# Designing a nanobody against an Hpt domain-containing protein

The target is an Hpt domain-containing protein from Pararhodobacter zhoushanensis.

Target sequence: MIDWEHVNQLRTDVGDGFDDIVEVFLQEVSDRLARVDVDADLQTLAADLHFLKGAALNLGFQDFAERCARGEDSAMAGRRGEVTLSELIQSFEDTRAAFVSGLSRQAA

Starting nanobody, numbered sequentially along the chain: QVQLVESGGGLVQPGRSLRLSCAASGYTGYLIIMAWYRQAPGKQRELVASISYSGYTYYADSVKGRFTISRDNGKNTVYLQMNSLKPEDTAVYYCNVILGNYWGQGTQVTVSS

Co-folded model of the target and the binder:
């Protein structure tokens, strides 16, 4: 669920640079998610999922954040096989699409 | 509770330099985009520069080539090196975590002959 009240306040606060800043934010998340390697050392895997969790919470991407949190916990417990990267990617893509669509409706 | 503390502001002559610092504490997780804004009297607050965790930067046209933003992720600190200062740079400068809605108290920069 996207926190549109928070997003709208950010638009007001940032002004003309808002679209550029949102693009950078989404790119940071996408780039980190694309580099997640479930076969990396467990500390690296957990750190990447921790990053993604934090980024998701900034925008209220709660389903994605919960999936990242569960993956982080599994990695820290040594259970890398419980980290399902395809589900993380799908959750992010679904949430990003809803977010971008919502931004377009507000800009129109 | 997240706290942002700015420092480094002051009164300087045109053409001189200042370096602002902003230290963040109380934040669990990563600060994805940190930024400097400024607000001159009677004007809207404007984005001056931002830097992402990976080092991707943005600068307002009015400061490109004169200001440099940097960050130390280990200290959760962001810096603004302001060179070739002009009177129109006079403002309160605010530190901010973009999309996290956290702001510092501001530090005054005054550039005057």
């Amino acid at each position: 669920m996207i926190d549109w009240e928070h997003v709208n306040q950010l638009r007001t606060d940032v002004g003309d640079g808002f679209d550029d800043i949102v693009e950078v934010f989404l790119q940071e998340v996408s780039d980190r998610l694309a580099r997640v390697d479930v076969d990396a050392d467990l500390q690296t895997l957990a750190a990447d999922l921790h990053f993604l969790k934090g980024a998701a919470l900034n925008l209220g991407f709660q389903d994605f954040a919960e999936r990242c949190a569960r993956g982080e916990d599994s990695a820290m417990a040594g259970r890398r096989g419980e980290v399902t990267l395809s589900e993380l990617i799908q959750s992010f893509e679904d949430t990003r699409a809803a977010f971008v669509s919502g931004l377009s409706r507000q800009a129109a | 509770q997240v706290q942002l503390v700015e420092s480094g502001g002051g009164l300087v002559q045109p053409g001189r330099s200042l370096r602002l610092s902003c230290a963040a504490s109380g934040y669990t997780g990563y600060l994805i985009i940190m930024a400097w804004y400024r607000q001159a009297p009677g004007k809207q607050r404007e984005l001056v520069a931002s830097i992402s965790y990976s080092g991707y930067t943005y600068y307002a046209d009015s400061v490109k080539g004169r200001f440099t933003i940097s960050r130390d992720n280990g200290k959760n600190t962001v810096y603004l090196q302001m060179n070739s200062l002009k009177p129109e740079d006079t403002a309160v400068y605010y530190c901010n975590v973009i999309l996290g809605n956290y702001w510092g108290q501001g530090t005054q920069v005054t550039v005057s002959s």

All structures and binding outcomes here are computer predictions, not measurements.

## 1. G29->D and L99->F

Do the binder mutations G29->D and L99->F damage the interface? No, they are predicted to benefit binding, and this variant becomes the baseline.

In CDR1, G29 only grazes the target's H50, whereas D29 rests against it. In CDR3, F99 keeps leucine's contacts with target residues L10, F25, N58 and L59 and also reaches F18 and V22, though a backbone hydrogen bond to H6 is lost. Meanwhile, the binder's Y27 meets the target's H50, and its Y30 leaves H50 and F51. Either mutation could account for the gain.

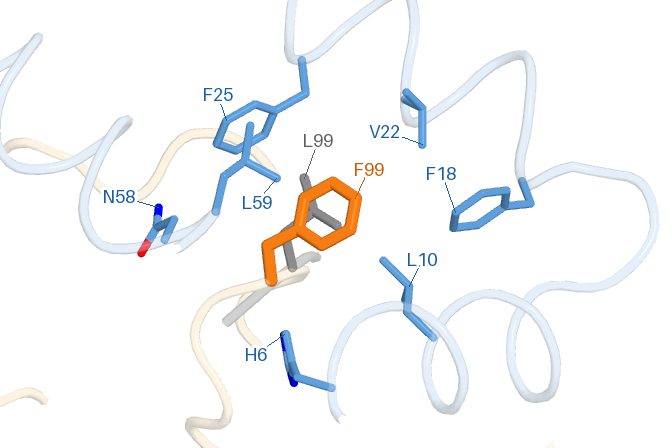
L99->F, with the old side chain in gray, the new one in orange, and target residues including L10, F18, V22 and F25 in blue. The close-ups each come from a single predicted structure, whose polar contacts are dashed; the description keeps to bonds found in a majority of the models.

## 2. F99->G

Should we worry that F99->G might wreck binding? No, it is expected to enhance it, and glycine is carried forward.

Without the ring, this CDR3 position gives up its hydrophobic packing and only brushes the target's H6, L10 and N58. Elsewhere, the binder's Y30 regains the target's H50 and hydrogen-bonds to K53, and the binder's I33 reaches the target's V24, although its Y27 and I32 lose some contact. Removing bulk may let the rest of the nanobody settle more favorably.

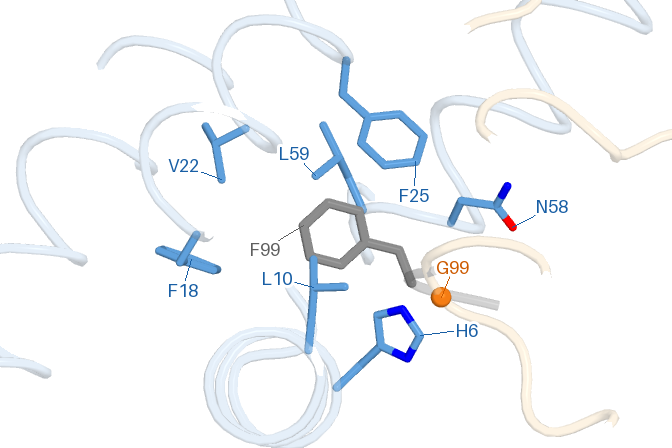
F99->G beside target residues L10, F18, V22, F25 and N58.

## 3. Y30->D

Could Y30->D give the binder a tighter hold? Yes, the modelled hold is tighter, and D30 joins D29 and G99 in the baseline.

In CDR1, Y30 lies against the target's H50, K53 and G54, with hydrogen bonds to K53 and N58. D30 makes only glancing contact with H50 and G54. However, the binder's Y27 now packs against and hydrogen-bonds to the target's H50, and its I32 reaches the target's E28. A smaller residue may leave its neighbors more room, but its own contacts do not explain the gain.

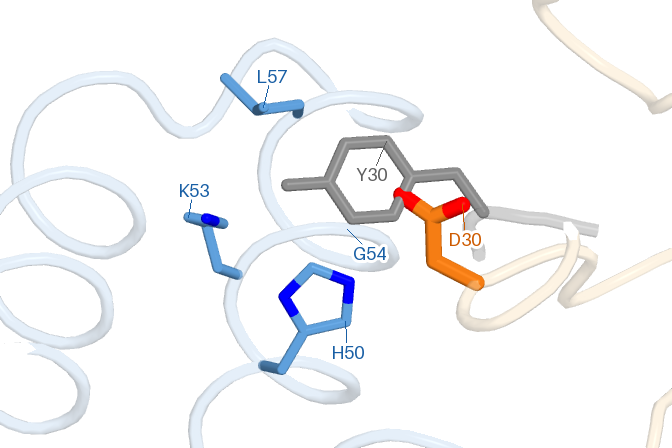
Y30->D near target residues H50, K53 and G54.

## 4. I32->K

Is the I32->K variant predicted to be the better binder? No, it is predicted to be far worse, so the baseline stands.

The binder's I32, in CDR1, nestles among the target's F25, E28, F51, G54 and A55. Lysine loses all of these and merely skims N58. New contacts from the binder's L31 and I98 do not compensate. This largely nonpolar patch probably suits isoleucine much better than a charged group that is costly to remove from water.

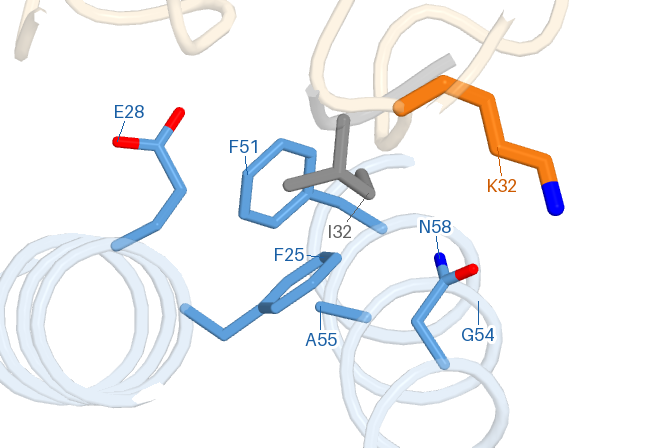
I32->K with target residues F25, E28, F51, A55 and N58.

## 5. I33->R and Y53->A

With I33->R and Y53->A, would the binder hold the target more firmly? No, it is predicted to hold much less firmly, and neither mutation is kept.

In CDR1, I33 packs against the target's V24 and F25. Arginine keeps F25, loses V24, forms a salt bridge with E28, and hydrogen-bonds to N58 and the backbone of A55. In CDR2, A53 retains little of tyrosine's contact with the target's F51. The binder's Y27 also leaves the target's H50. The new polar bonds may not repay the lost packing and the burial of a charge, though the two mutations cannot be judged separately.

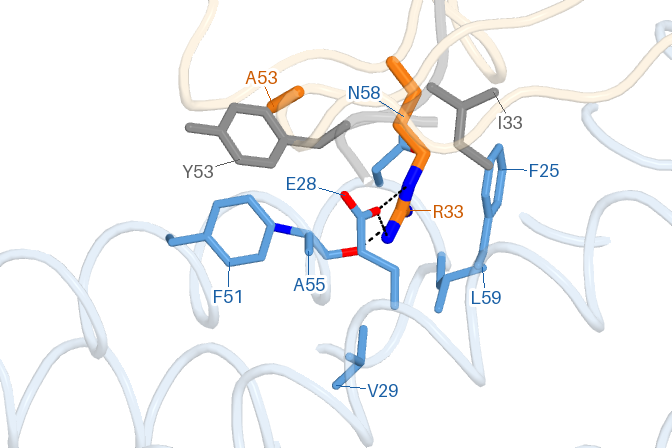
I33->R and Y53->A with target residues F25, E28, F51, A55 and N58.

## 6. Y53->L and G99->I

Would Y53->L with G99->I be a gain or a loss for binding? The prediction is a loss, and the baseline is unchanged.

The binder's L53 touches the target's F51, as tyrosine does. I99 restores CDR3 packing against the target's L10, F25 and N58, while the neighboring binder residue I98 loses F25 and gains I21. Since glycine also outperforms phenylalanine at position 99, bulk there may compete with better contacts nearby. L53 could share the blame.

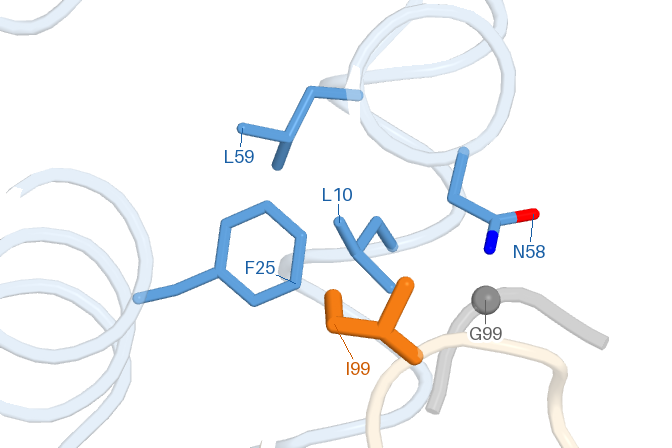
G99->I beside target residues L10, F25, N58 and L59.

## 7. D30->N and I32->F

Do D30->N and I32->F harm the interface? Yes, predicted binding suffers, and both are set aside.

The binder's N30 lacks aspartate's charge and stays marginal, grazing the target's G54 and N58 instead of H50 and G54. F32 keeps the target's F51, G54 and A55 but loses F25 and E28, and the binder's Y27 comes away from the target's H50. A flat ring may fit this patch less well than branched isoleucine, although the mutation at position 30 may also contribute.

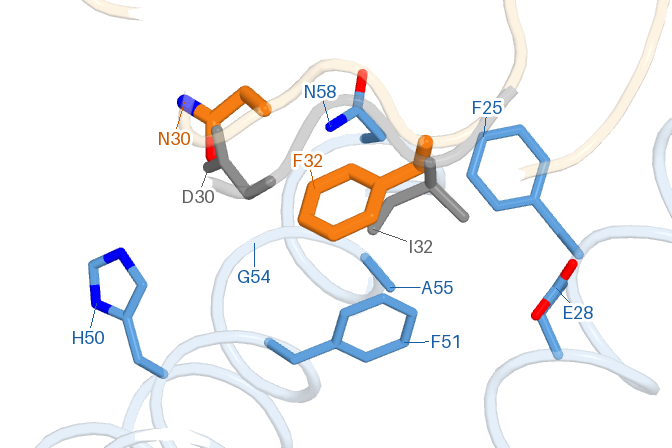
D30->N and I32->F among target residues F25, H50, F51, G54 and A55.

## 8. Y58->R

Is there reason to fear that Y58->R will spoil binding? Yes, binding is predicted to worsen, so tyrosine stays.

The binder's Y58, in CDR2, lies over the target's G17 and D20. Arginine keeps G17 and forms a salt bridge with D20, but the binder's Y56 loses its contact with the target's Q27 and its hydrogen bond to D31. The charge pair seems to be worth less than a ring lying against this surface, perhaps because water competes for both charges.

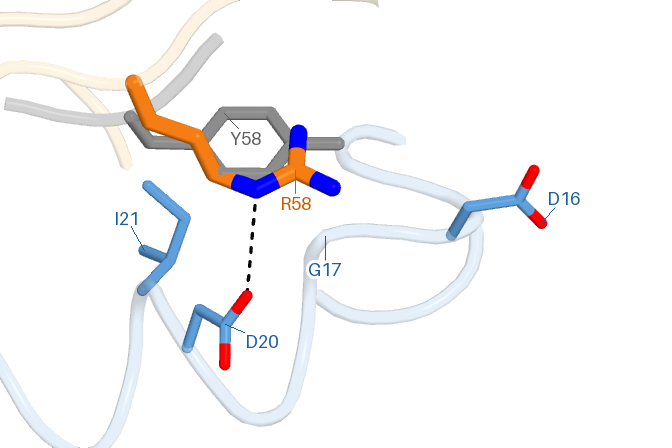
Y58->R next to target residues G17 and D20.

## 9. I33->W

Could I33->W tighten the binder's grip? No, the computed grip is much looser, and isoleucine is retained.

Tryptophan keeps this CDR1 position's contacts with the target's V24 and F25 and adds I21. Its neighbors pay for this: the binder's I32 loses the target's F25 and E28, and its S52 no longer packs against E28. The large ring probably crowds the interface. Together with the arginine variant, this suggests that position 33 needs a hydrophobic side chain of modest size.

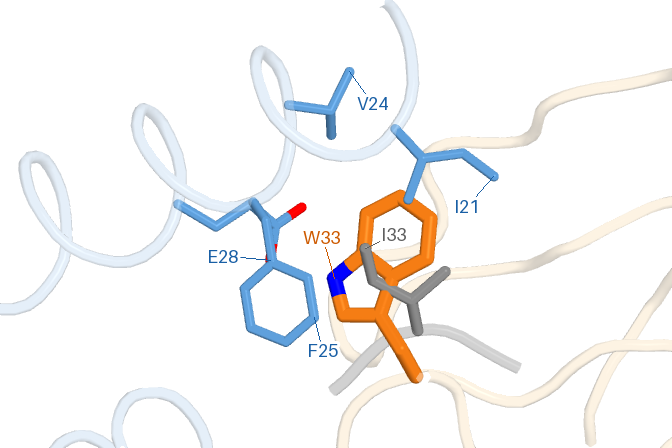
I33->W with target residues I21, V24, F25 and E28.

## 10. S50->I and S54->Q

Does the variant with S50->I and S54->Q come out as the better binder? No, its predicted binding is far worse, and it is dropped.

Both positions are in CDR2. The binder's S50 scarcely reaches the target's I21, whereas isoleucine packs against I21 and V24. The binder's S54 hydrogen-bonds to the target's E28 through both backbone and side chain, but glutamine keeps only the backbone bond and some packing. Glutamine may be too long to make the side-chain bond, or I50 may crowd the interface. This pair cannot tell us which matters.

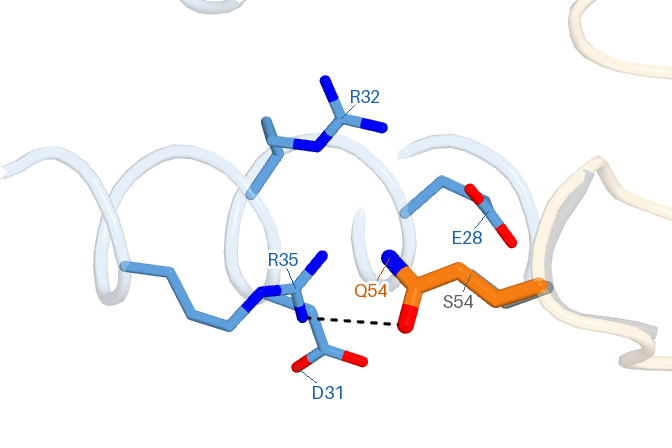
S54->Q near target residues E28, D31 and R32.

## 11. S52->D

Would a binder carrying S52->D hold on more firmly? No, far less firmly in the prediction, so the baseline keeps serine.

S52, in CDR2, packs against the target's E28 and hydrogen-bonds to it. Aspartate touches the target's V24, but replaces that bond with a negative charge close to E28's own. The binder's S54 also loses its backbone bond to E28, and its Y56 loses the target's Q27 and D31. Losing the hydroxyl and adding repulsion probably unsettles this whole stretch of CDR2.

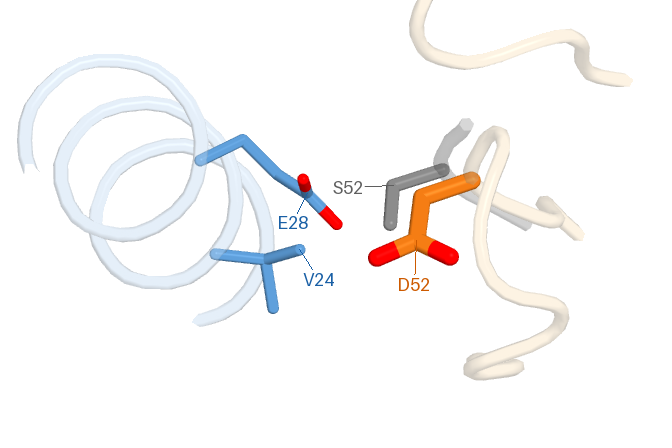
S52->D beside target residues V24 and E28.

## 12. S52->Y

Is S52->Y a gain or a loss for binding? It is a large predicted loss, and serine again stays.

Tyrosine spreads across the target's V24, F25 and E28 and hydrogen-bonds to the backbone of F25, but the bond to E28 is gone. The binder's I32 loses the target's F25, and its Y27 loses H50. Tyrosine is uncharged, so avoiding repulsion is apparently not enough. Position 52 seems to need a small side chain that can donate a hydrogen bond to E28.

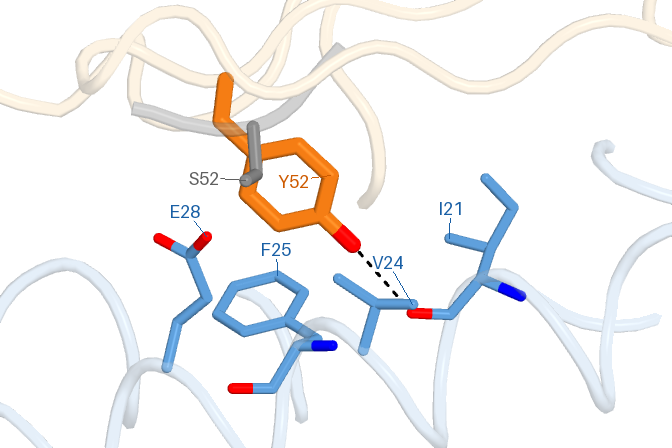
S52->Y with target residues V24, F25 and E28.

## 13. Y27->N and Y58->F

Do Y27->N and Y58->F weaken the interface? No, predicted binding stays about the same, and the baseline is not replaced.

In CDR1, N27 gives up tyrosine's packing and hydrogen bond with the target's H50 and finds no stable partner. In CDR2, F58 covers the target's G17 and D20 just as tyrosine does. The binder's Y53 gains a backbone bond to the target's E28. Unless opposing effects cancel, both the Y27 contact and the hydroxyl of Y58 appear dispensable.

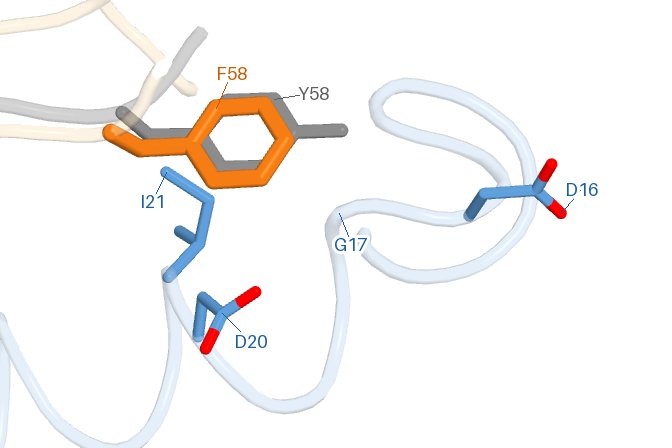
Y58->F over target residues G17 and D20.

## 14. S54->N

Should S54->N make us worry about binding? No, it is predicted to leave binding much as it is, and the baseline keeps S54.

Asparagine preserves both the backbone and side-chain hydrogen bonds from CDR2 to the target's E28 and adds some packing there. The binder's Y27 loses the target's H50, with little apparent cost. Unlike glutamine, asparagine seems short enough to do serine's job.

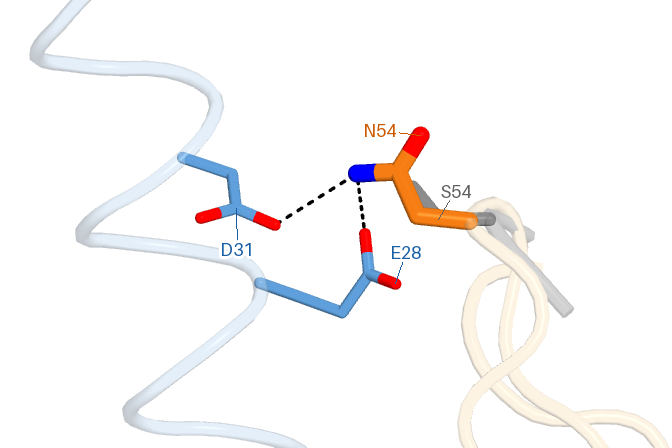
S54->N near target residues E28 and D31.

## 15. Y58->D

Might Y58->D give a tighter hold on the target? No, the predicted hold is much looser, and the mutation is discarded.

Aspartate loses the ring's packing against the target's G17 and D20 and puts a negative charge near D20. The results at binder position 58 now suggest a pattern: an aromatic ring suits it, a positive charge is a poorer substitute, and a negative charge adds repulsion to the lost packing.

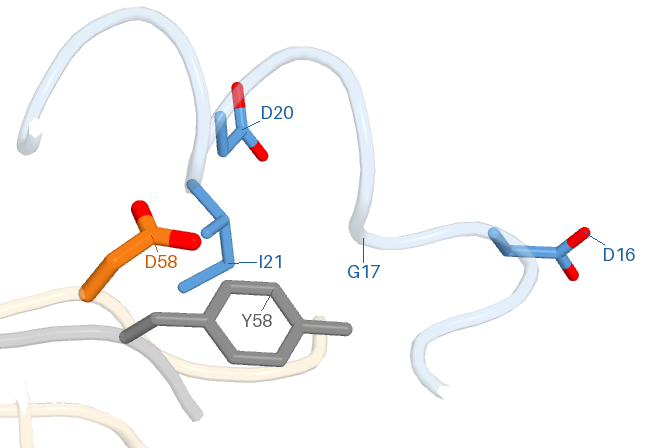
Y58->D next to target residues G17 and D20.

## 16. Y53->D and G100->N

Is the variant with Y53->D and G100->N predicted to bind better? Yes, it is, and both mutations enter the baseline.

In CDR2, D53 keeps contact with the target's F51 and forms a salt bridge with the target's R32, despite lying near the like-charged E28. In CDR3, neither G100 nor N100 contacts the target consistently. The binder's D30 gains a hydrogen bond to the target's H50, while its Y27 stops packing there. The salt bridge is a plausible source of the gain, but an indirect effect of N100 cannot be excluded.

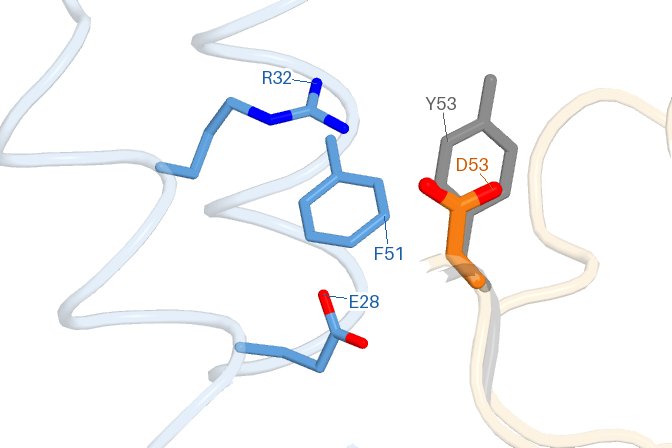
Y53->D with target residues E28, R32 and F51.

## 17. I32->T and S52->I

With I32->T and S52->I, would the nanobody grip more firmly? No, it is predicted to grip far less firmly, and the baseline stands.

In the baseline, the binder's I32 packs against the target's F25, F51, G54 and A55, and its S52 hydrogen-bonds to E28. The variant yields no reliable bound structure, so its contacts are unknown. Threonine is smaller and more polar than isoleucine, and isoleucine lacks serine's hydroxyl, so either mutation could undermine an anchor.

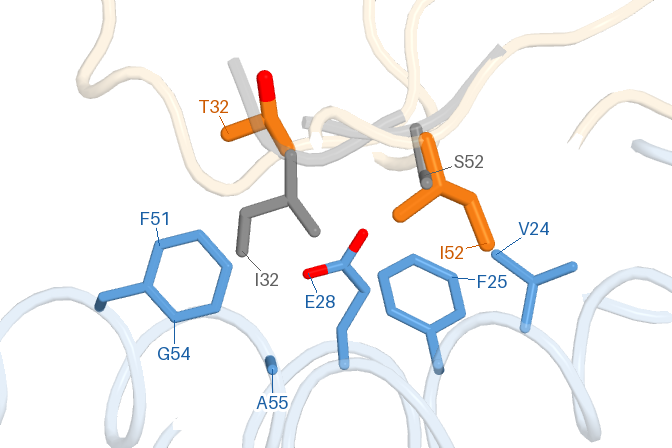
I32->T and S52->I laid onto the baseline's pose, with target residues including F25, E28, F51 and A55.

## What this target wants from a binder

The best design is variant 16, which carries G29->D, Y30->D, Y53->D, L99->G and G100->N relative to the start. It is predicted to bind far better than the starting nanobody, and its interface is modelled with confidence.

Final sequence: QVQLVESGGGLVQPGRSLRLSCAASGYTDDLIIMAWYRQAPGKQRELVASISDSGYTYYADSVKGRFTISRDNGKNTVYLQMNSLKPEDTAVYYCNVIGNNYWGQGTQVTVSS

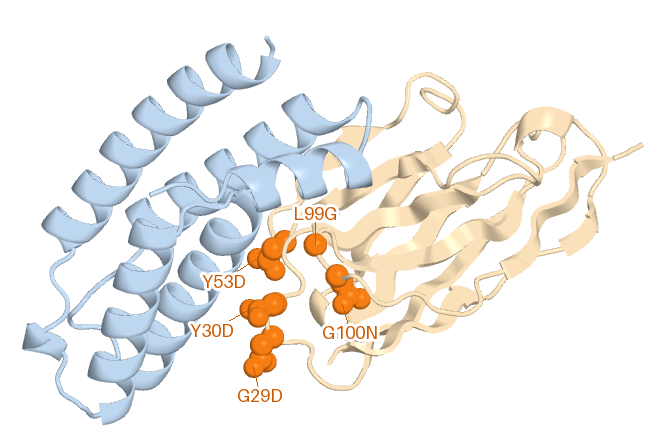
The final complex, with the target in pale blue, the binder in pale orange, and side chains that differ from the start as orange spheres.

The predictions favor medium-sized hydrophobic side chains at binder positions 32 and 33, where isoleucines cover the target's V24, F25, F51, G54 and A55. Every variant that alters either one fares worse. The binder's L47 and I98 extend this nonpolar contact to the target's V14, and framework Y37 hydrogen-bonds to the target's D13, though these positions are untested.

Around the target's E28, the predictions favor small hydrogen-bond donors: serine at binder position 52, and serine or asparagine at 54. An aromatic ring is preferred at binder position 58, over the target's G17 and D20, while the untested binder residue Y56 contacts the target's V24, Q27 and D31. Aspartate does well at binder position 30, near the target's H50, and appears suitable at 53, where it reaches the target's R32. Glycine is favored at binder position 99.

The predictions argue against charge or large rings at binder positions 32 and 33, bulk at 52 and 99, and acidic residues at 52 and 58. Against this target, an added contact or salt bridge seems to help only when the existing anchors stay in place.